Student: The target is immunity protein 50 of a polymorphic toxin system: MGGDWQRLLASPDCLGVLYGEDPPPPDACDLFSVHIDERGNSVTLGFDTRRLPVNLPAEWERKGLNAFEFHLVFTEVTGLRVTGWGAAEAKRVRVSFREGGGFDVVLGAEESGIVFGAAAVRPAGPRAYLASDSP

The starting binder is this nanobody: QVQLQESGGGLVQPGGSLRLSCAASGFTFDNYIMSWVRQAPGEGREWVSSINSDGSRIFYAKSVKGRFTIARDNVKNTLYLLMDSLKSDDTAVYYCAKLDLSDNDWDDSWGQGTQVTVSS

Predicted complex (target, then binder):
Amino acid sequence: MGGDWQRLLASPDCLGVLYGEDPPPPDACDLFSVHIDERGNSVTLGFDTRRLPVNLPAEWERKGLNAFEFHLVFTEVTGLRVTGWGAAEAKRVRVSFREGGGFDVVLGAEESGIVFGAAAVRPAGPRAYLASDSP
Amino acid sequence: QVQLQESGGGLVQPGGSLRLSCAASGFTFDNYIMSWVRQAPGEGREWVSSINSDGSRIFYAKSVKGRFTIARDNVKNTLYLLMDSLKSDDTAVYYCAKLDLSDNDWDDSWGQGTQVTVSS
């Protein structure tokens, strides 16, 4: 499940500086947004998690925040194909490293979701906040 | 301009010690979480340790906990990594990293690195 998700997120070039060795697993992250930007040739995936980073700014910790939002910006996107989208597809995120560099991304399944390749990925849009839903 | 300059690397035998330094300029050093990250030959970067802005919270990778000590001097704008009981697996280029988390933006800065070689 998730392909190379943990290895990607644990990289210091991604979330590793925030989470150390223990980034949230795929089932702890809710994919809530897919943004396709033709001008930037990018796909941005927005995630929420109740697993806060260990390296959270002290100001955010003092506010008692219980949720963290982050985005993964995939660039130099190729082969983008959309065959379906909904809650089921959003729960099945897989990121795989390509031989020779780059990524393959599947949201849902290859025949019933969103698929694309990308040359690079970066994190963006960090935000800690207080989610109102009772656990 | 953010500038991070690492120093203190070198060649050391297993079991030996080194002290790395990172001189920081071009930003208000004591506002930021600082980290050490390393990269062994042919491998991806690996997080080593982090320290928050006032030094009150410190975290280590499992592989270095108990052997390495991170510290900062906010008067001299310098980050340190004291490495004891060095092993061959610690051979890597060590980078000083500034973690910049602002609302809606993610911007990390890295130094050029200092080489640590642990060889028998």

Numbering runs sequentially along each chain, without an antibody scheme. How does the nanobody sit?

Tutor: All structures and outcomes here are computed predictions, not measurements. In CDR3, Leu99, Leu101 and Trp106 cover a hydrophobic target patch around Leu18 and Pro126. Binder Ile33, Ser50 and Phe59 meet the target's 54–57 loop, and framework residues surround its Pro12. Binder Arg45 and Arg57 form salt bridges with Asp13 and Glu61, respectively. This is our reference, and only a helpful change replaces it.

Student: What does Asp108Tyr do in CDR3?

Tutor: It is predicted to be harmless, with no real gain. Aspartate only grazes target Pro12, whereas tyrosine hydrogen-bonds to the Pro12 and Cys14 backbones and rests against Asp13. Extra contacts need not improve a design.

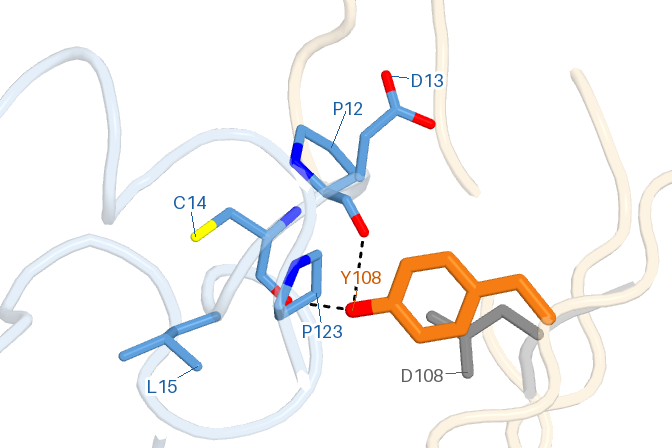
Asp108Tyr near target Pro12, Asp13 and Cys14, with the old side chain gray, the new one orange and target residues blue. Throughout, dashed lines are the polar contacts of just the one model drawn; only those that persist from model to model count as bonds in the text.

Student: And Arg57Asn, in CDR2?

Tutor: The prediction is that it is harmful. Arginine pairs with target Glu61, which short, neutral asparagine may not replace, but the new pose is too uncertain to confirm that.

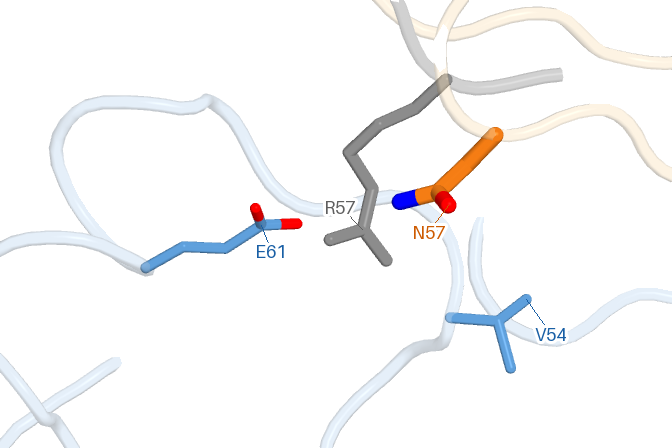
Arg57Asn with target Val54 and Glu61.

Student: What about Leu99Val?

Tutor: It comes out as neutral. The smaller side chain keeps target Val17 but no longer reaches Leu18, a loss this reference apparently tolerates.

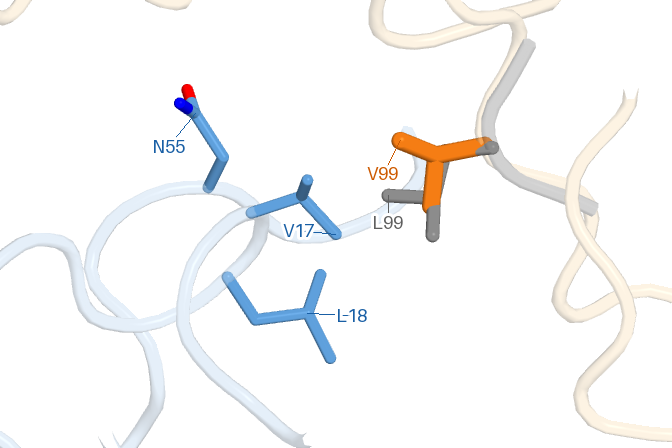
Leu99Val beside target Val17 and Leu18.

Student: How does Arg57Lys fare?

Tutor: It is predicted to be helpful and becomes the reference. Lysine keeps the positive charge and the bridge to target Glu61. Binder Asn104 also gains a backbone hydrogen bond with Pro126, which may contribute.

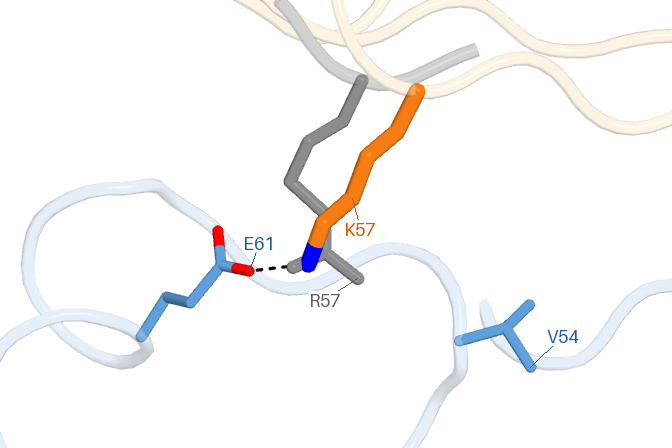
Arg57Lys with target Val54 and Glu61.

Student: Suppose Ile33Arg and Ser35Val in CDR1 accompany Ser102Met and Asn104Lys in CDR3?

Tutor: Together they are predicted to be very harmful. In the reference, Ile33 lies against target Asn55 and Leu56, Asn104 bonds to Pro126, and both serines make only glancing contact. The mutant cannot be placed reliably, and no single mutation can be blamed.

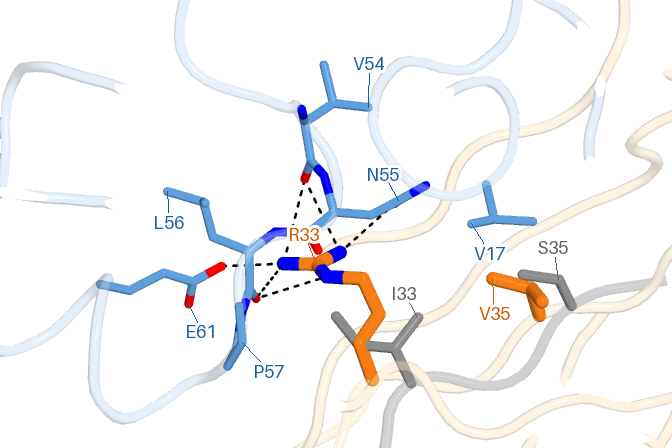
Ile33Arg and Ser35Val near target Val17, Asn55 and Leu56.

Student: What of Asp105Lys, in CDR3?

Tutor: Expect it to be very harmful. The charge reverses, yet either residue merely brushes target Pro126, so the contacts do not explain the drop.

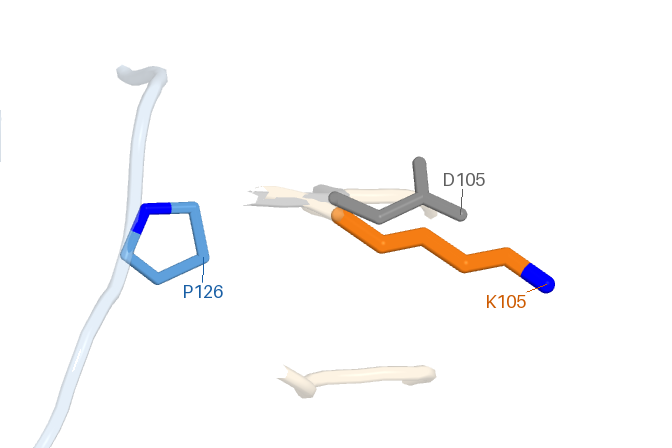
Asp105Lys beside target Pro126.

Student: And Tyr32Asp, Lys57Arg, Asp105Lys and Asp108Gln together?

Tutor: This combination is predicted to be helpful, and all four enter the reference. Gln108 hydrogen-bonds to the target's Pro12 backbone, where aspartate had no lasting contact. Arg57 keeps the Glu61 bridge, position 32 in CDR1 stays unengaged, and Lys105 still skims Pro126. Elsewhere, binder Ile33 gains Pro57, Ser35 meets Val17, and Ser50 bonds to the Val17 backbone, while Asn104 loses its backbone bond. Credit cannot be assigned, and since Asp105Lys alone is very harmful, context evidently matters.

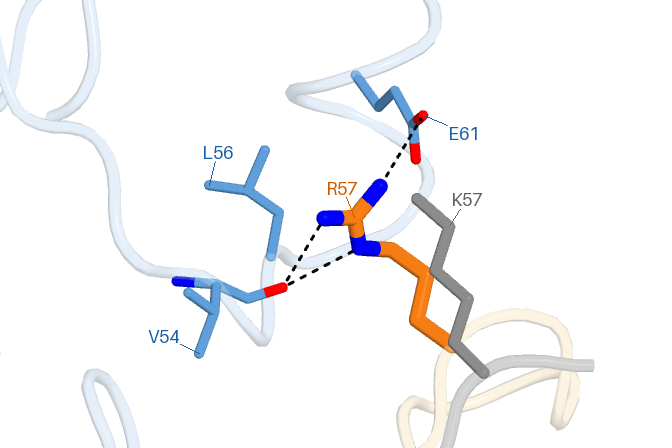
Lys57Arg with target Val54, Leu56 and Glu61.

Student: What happens with Trp106Met?

Tutor: It is predicted to be harmful. Methionine still touches target Leu15, Leu18, Pro123 and Pro126, but probably fills that space less well than a broad, rigid ring. Binder Ser50 also loses its bond to Val17.

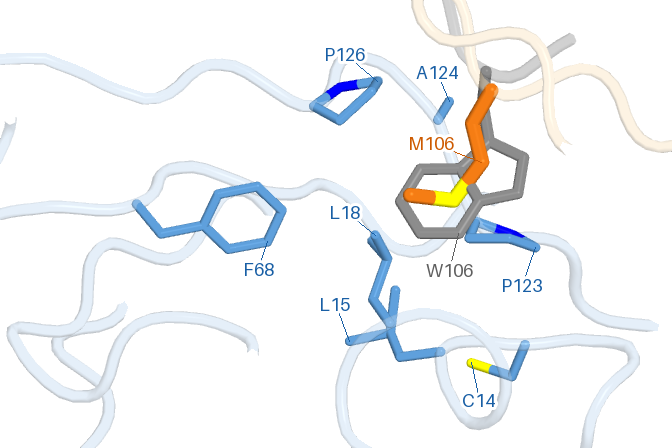
Trp106Met among target Leu15, Leu18, Pro123 and Pro126.

Student: And Ser35Met?

Tutor: Very harmful, by prediction. Both residues contact target Val17, but the bond from binder Ser50 to that backbone disappears, suggesting that methionine crowds the site.

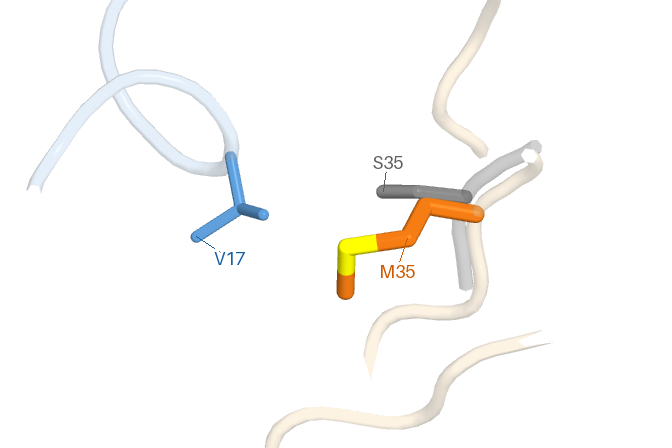
Ser35Met beside target Val17.

Student: How about Ser53Ala in CDR2, with Asp103Glu, Asn104Asp and Gln108Phe in CDR3?

Tutor: The set is predicted to be harmful. Phe108 trades the hydrogen bond to target Pro12 for contact with Val17, and binder Arg45 comes off Pro12. Position 104 loosens against Arg127, position 53 loses a faint touch on Ala58, and position 103 remains unengaged. Their separate effects are unclear from this design.

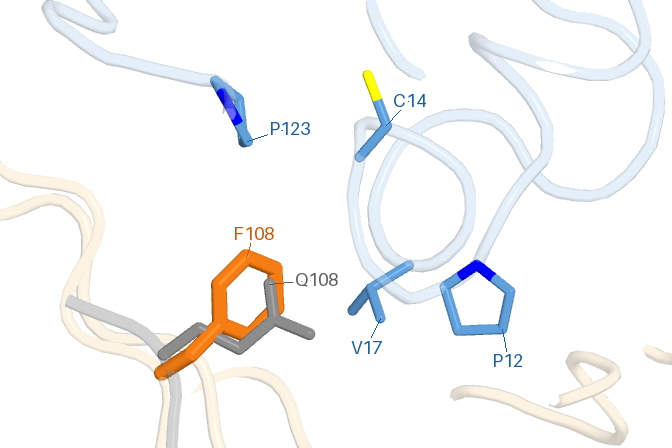
Gln108Phe near target Pro12 and Val17.

Student: What does Leu99Tyr do?

Tutor: A strongly harmful effect is predicted. Tyrosine keeps target Val17 but loses Leu18. Binder Ser35 and Ser50 lose their hold on Val17, and Arg45 on Pro12, though Trp47 and Lys62 gain contacts. The larger, more polar ring probably shifts the fit.

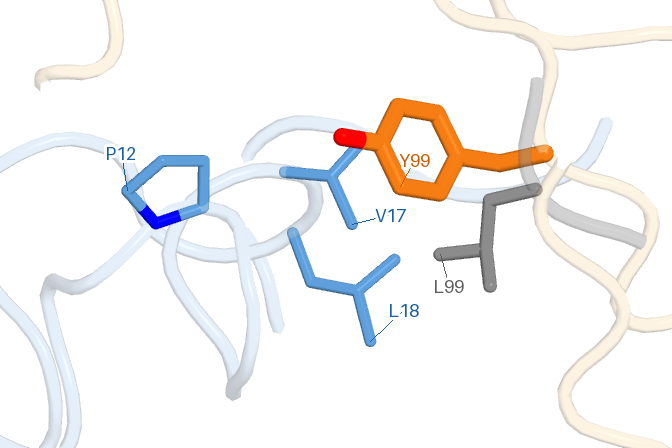
Leu99Tyr with target Pro12, Val17 and Leu18.

Student: And Ser50Ala, in CDR2?

Tutor: That is predicted to be harmful. Removing the hydroxyl removes hydrogen bonds to target Asn55 and the Val17 backbone. Binder Ser35, Arg45 and Trp47 also lose contacts, and gains by Asn52 and Phe59 apparently do not compensate.

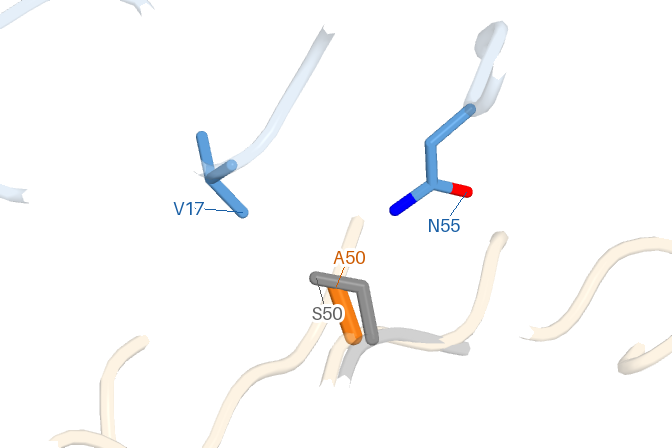
Ser50Ala beside target Val17 and Asn55.

Student: How does Leu99Val fare on the present reference?

Tutor: Here it is predicted to be harmful. Valine again keeps target Val17 and gives up Leu18. The contacts do not show why that costs more now, but tolerance in one background need not transfer to another.

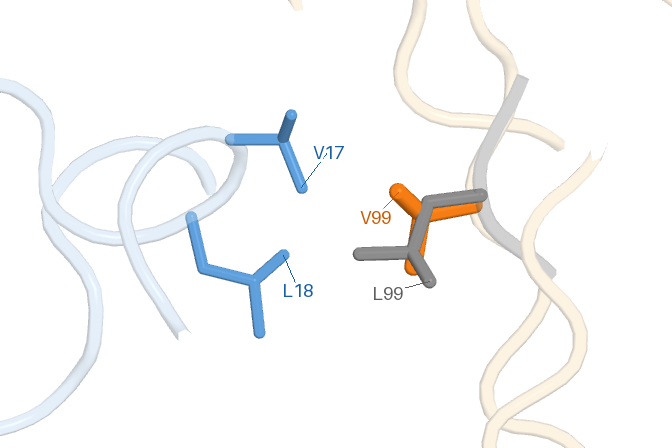
Leu99Val with target Val17 and Leu18.

Student: What about Leu101Pro?

Tutor: The mutation is expected to be harmful. Leucine spans target Leu18, Pro57, Trp60 and Pro126, while proline retains only Pro57, and binder Asn104 leaves Arg127. Shorter reach and a constrained backbone could both matter.

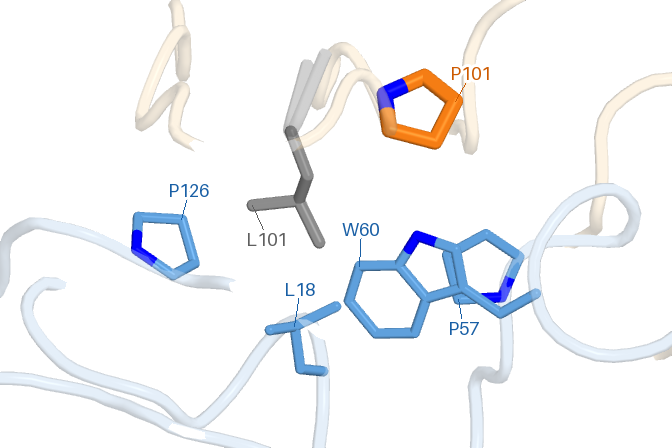
Leu101Pro among target Leu18, Pro57, Trp60 and Pro126.

Student: And Trp106Arg?

Tutor: It is predicted to be severely harmful. Arginine keeps target Pro123 and Pro126 and bonds to the Cys14 backbone, but abandons Leu15 and Leu18. Binder Ser50 again loses its Val17 bond. A charge seems to suit this greasy patch even less than methionine does.

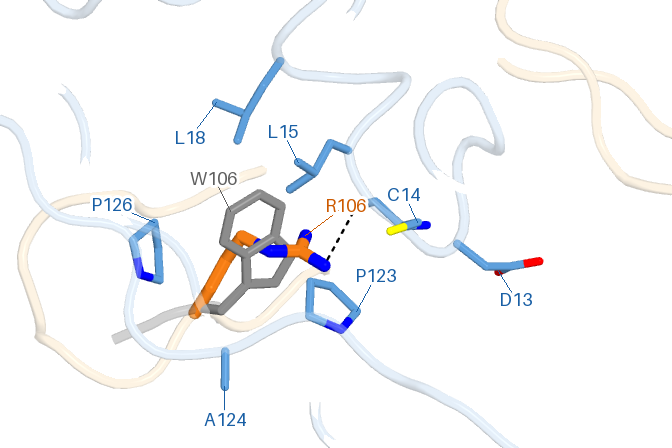
Trp106Arg near target Cys14, Leu15, Leu18 and Pro126.

Student: What does Ser53Ala do alone?

Tutor: It is predicted to be harmless, leaving the reference unchanged. Serine scarcely reaches target Ala58, so there is probably little to lose when alanine drops that contact.

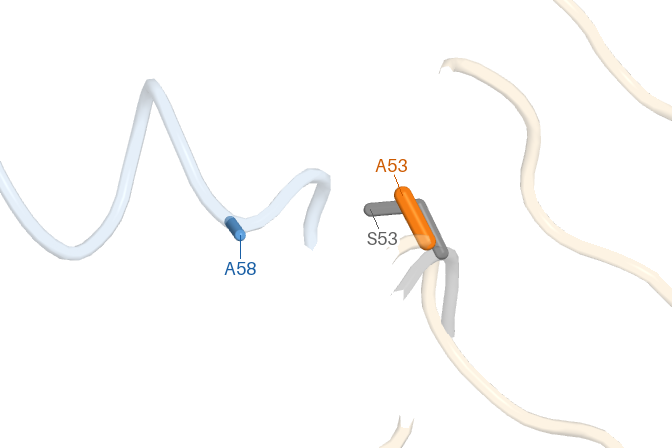
Ser53Ala beside target Ala58.

Student: And Phe29Ser, in CDR1?

Tutor: This is predicted to be helpful and joins the reference. Neither residue steadily touches the target, but neighbouring Asp30 gains backbone hydrogen bonds with target Ala58 and Glu59, while Gln108 loses its Pro12 bond. Removing the ring may let CDR1 settle against that helix.

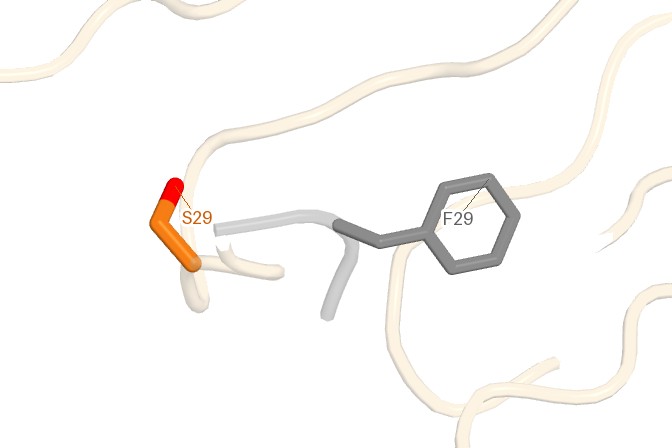
Phe29Ser, with the old binder laid onto the new pose and no target residue close enough to draw.

Student: What about Arg57Ser?

Tutor: The prediction is harmless, so arginine stays. Serine loses the bridge to target Glu61, but keeps the Val54 backbone bond and the Leu56 contact, and adds a bond to Leu56's backbone. Binder Ser56 now hydrogen-bonds to Glu61, perhaps compensating.

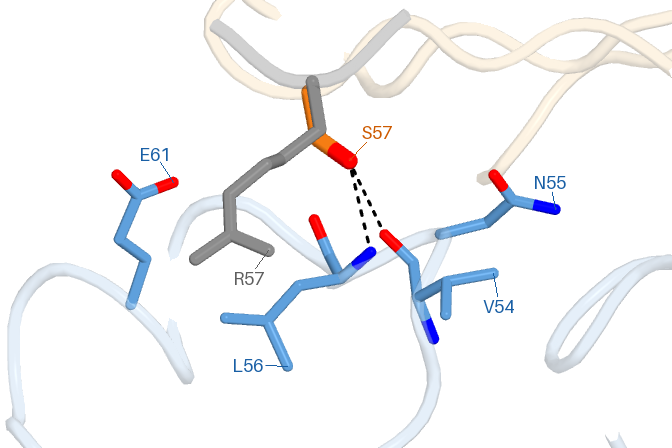
Arg57Ser with target Val54, Leu56 and Glu61.

Student: Which design is best overall?

Tutor: The one carrying Phe29Ser, Tyr32Asp, Asp105Lys and Asp108Gln, with position 57 back at arginine. It is predicted to be far better than the start, with a confidently modelled interface: QVQLQESGGGLVQPGGSLRLSCAASGFTSDNDIMSWVRQAPGEGREWVSSINSDGSRIFYAKSVKGRFTIARDNVKNTLYLLMDSLKSDDTAVYYCAKLDLSDNKWDQSWGQGTQVTVSS

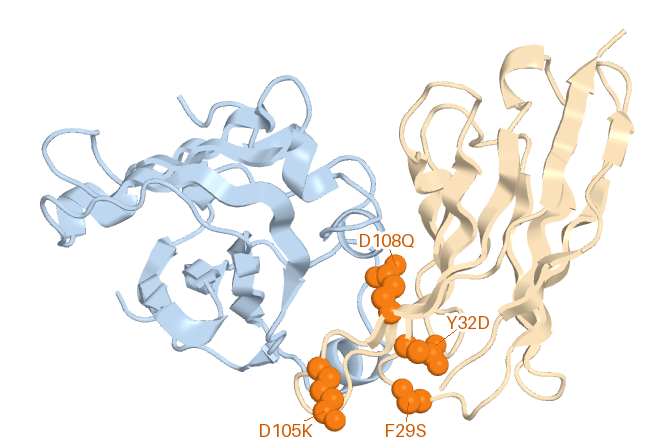
The final complex, with the target pale blue, the binder pale orange and side chains that differ from the start as orange spheres.

Student: So what does this target want from a binder?

Tutor: The predictions favor hydrophobic CDR3 side chains over the target's Leu18 patch: leucine at 99 and 101, and tryptophan at 106. Beside target Val17, they favor a small residue at binder position 35 and a serine hydroxyl at 50, while framework Val37, Arg45 and Trp110 cover Pro12. Position 57 accepts arginine, lysine or serine, each in a design that keeps target Glu61 engaged, but asparagine fares worse. Serine is preferred to phenylalanine at 29, with binder Asp30 and Asn31 bonding to the target's 58–62 helix.

They disfavor charge at 106, proline at 101, extra bulk at 35 or 99, and Asp105Lys on its own. Smaller side chains at 99 or 106 are also best avoided.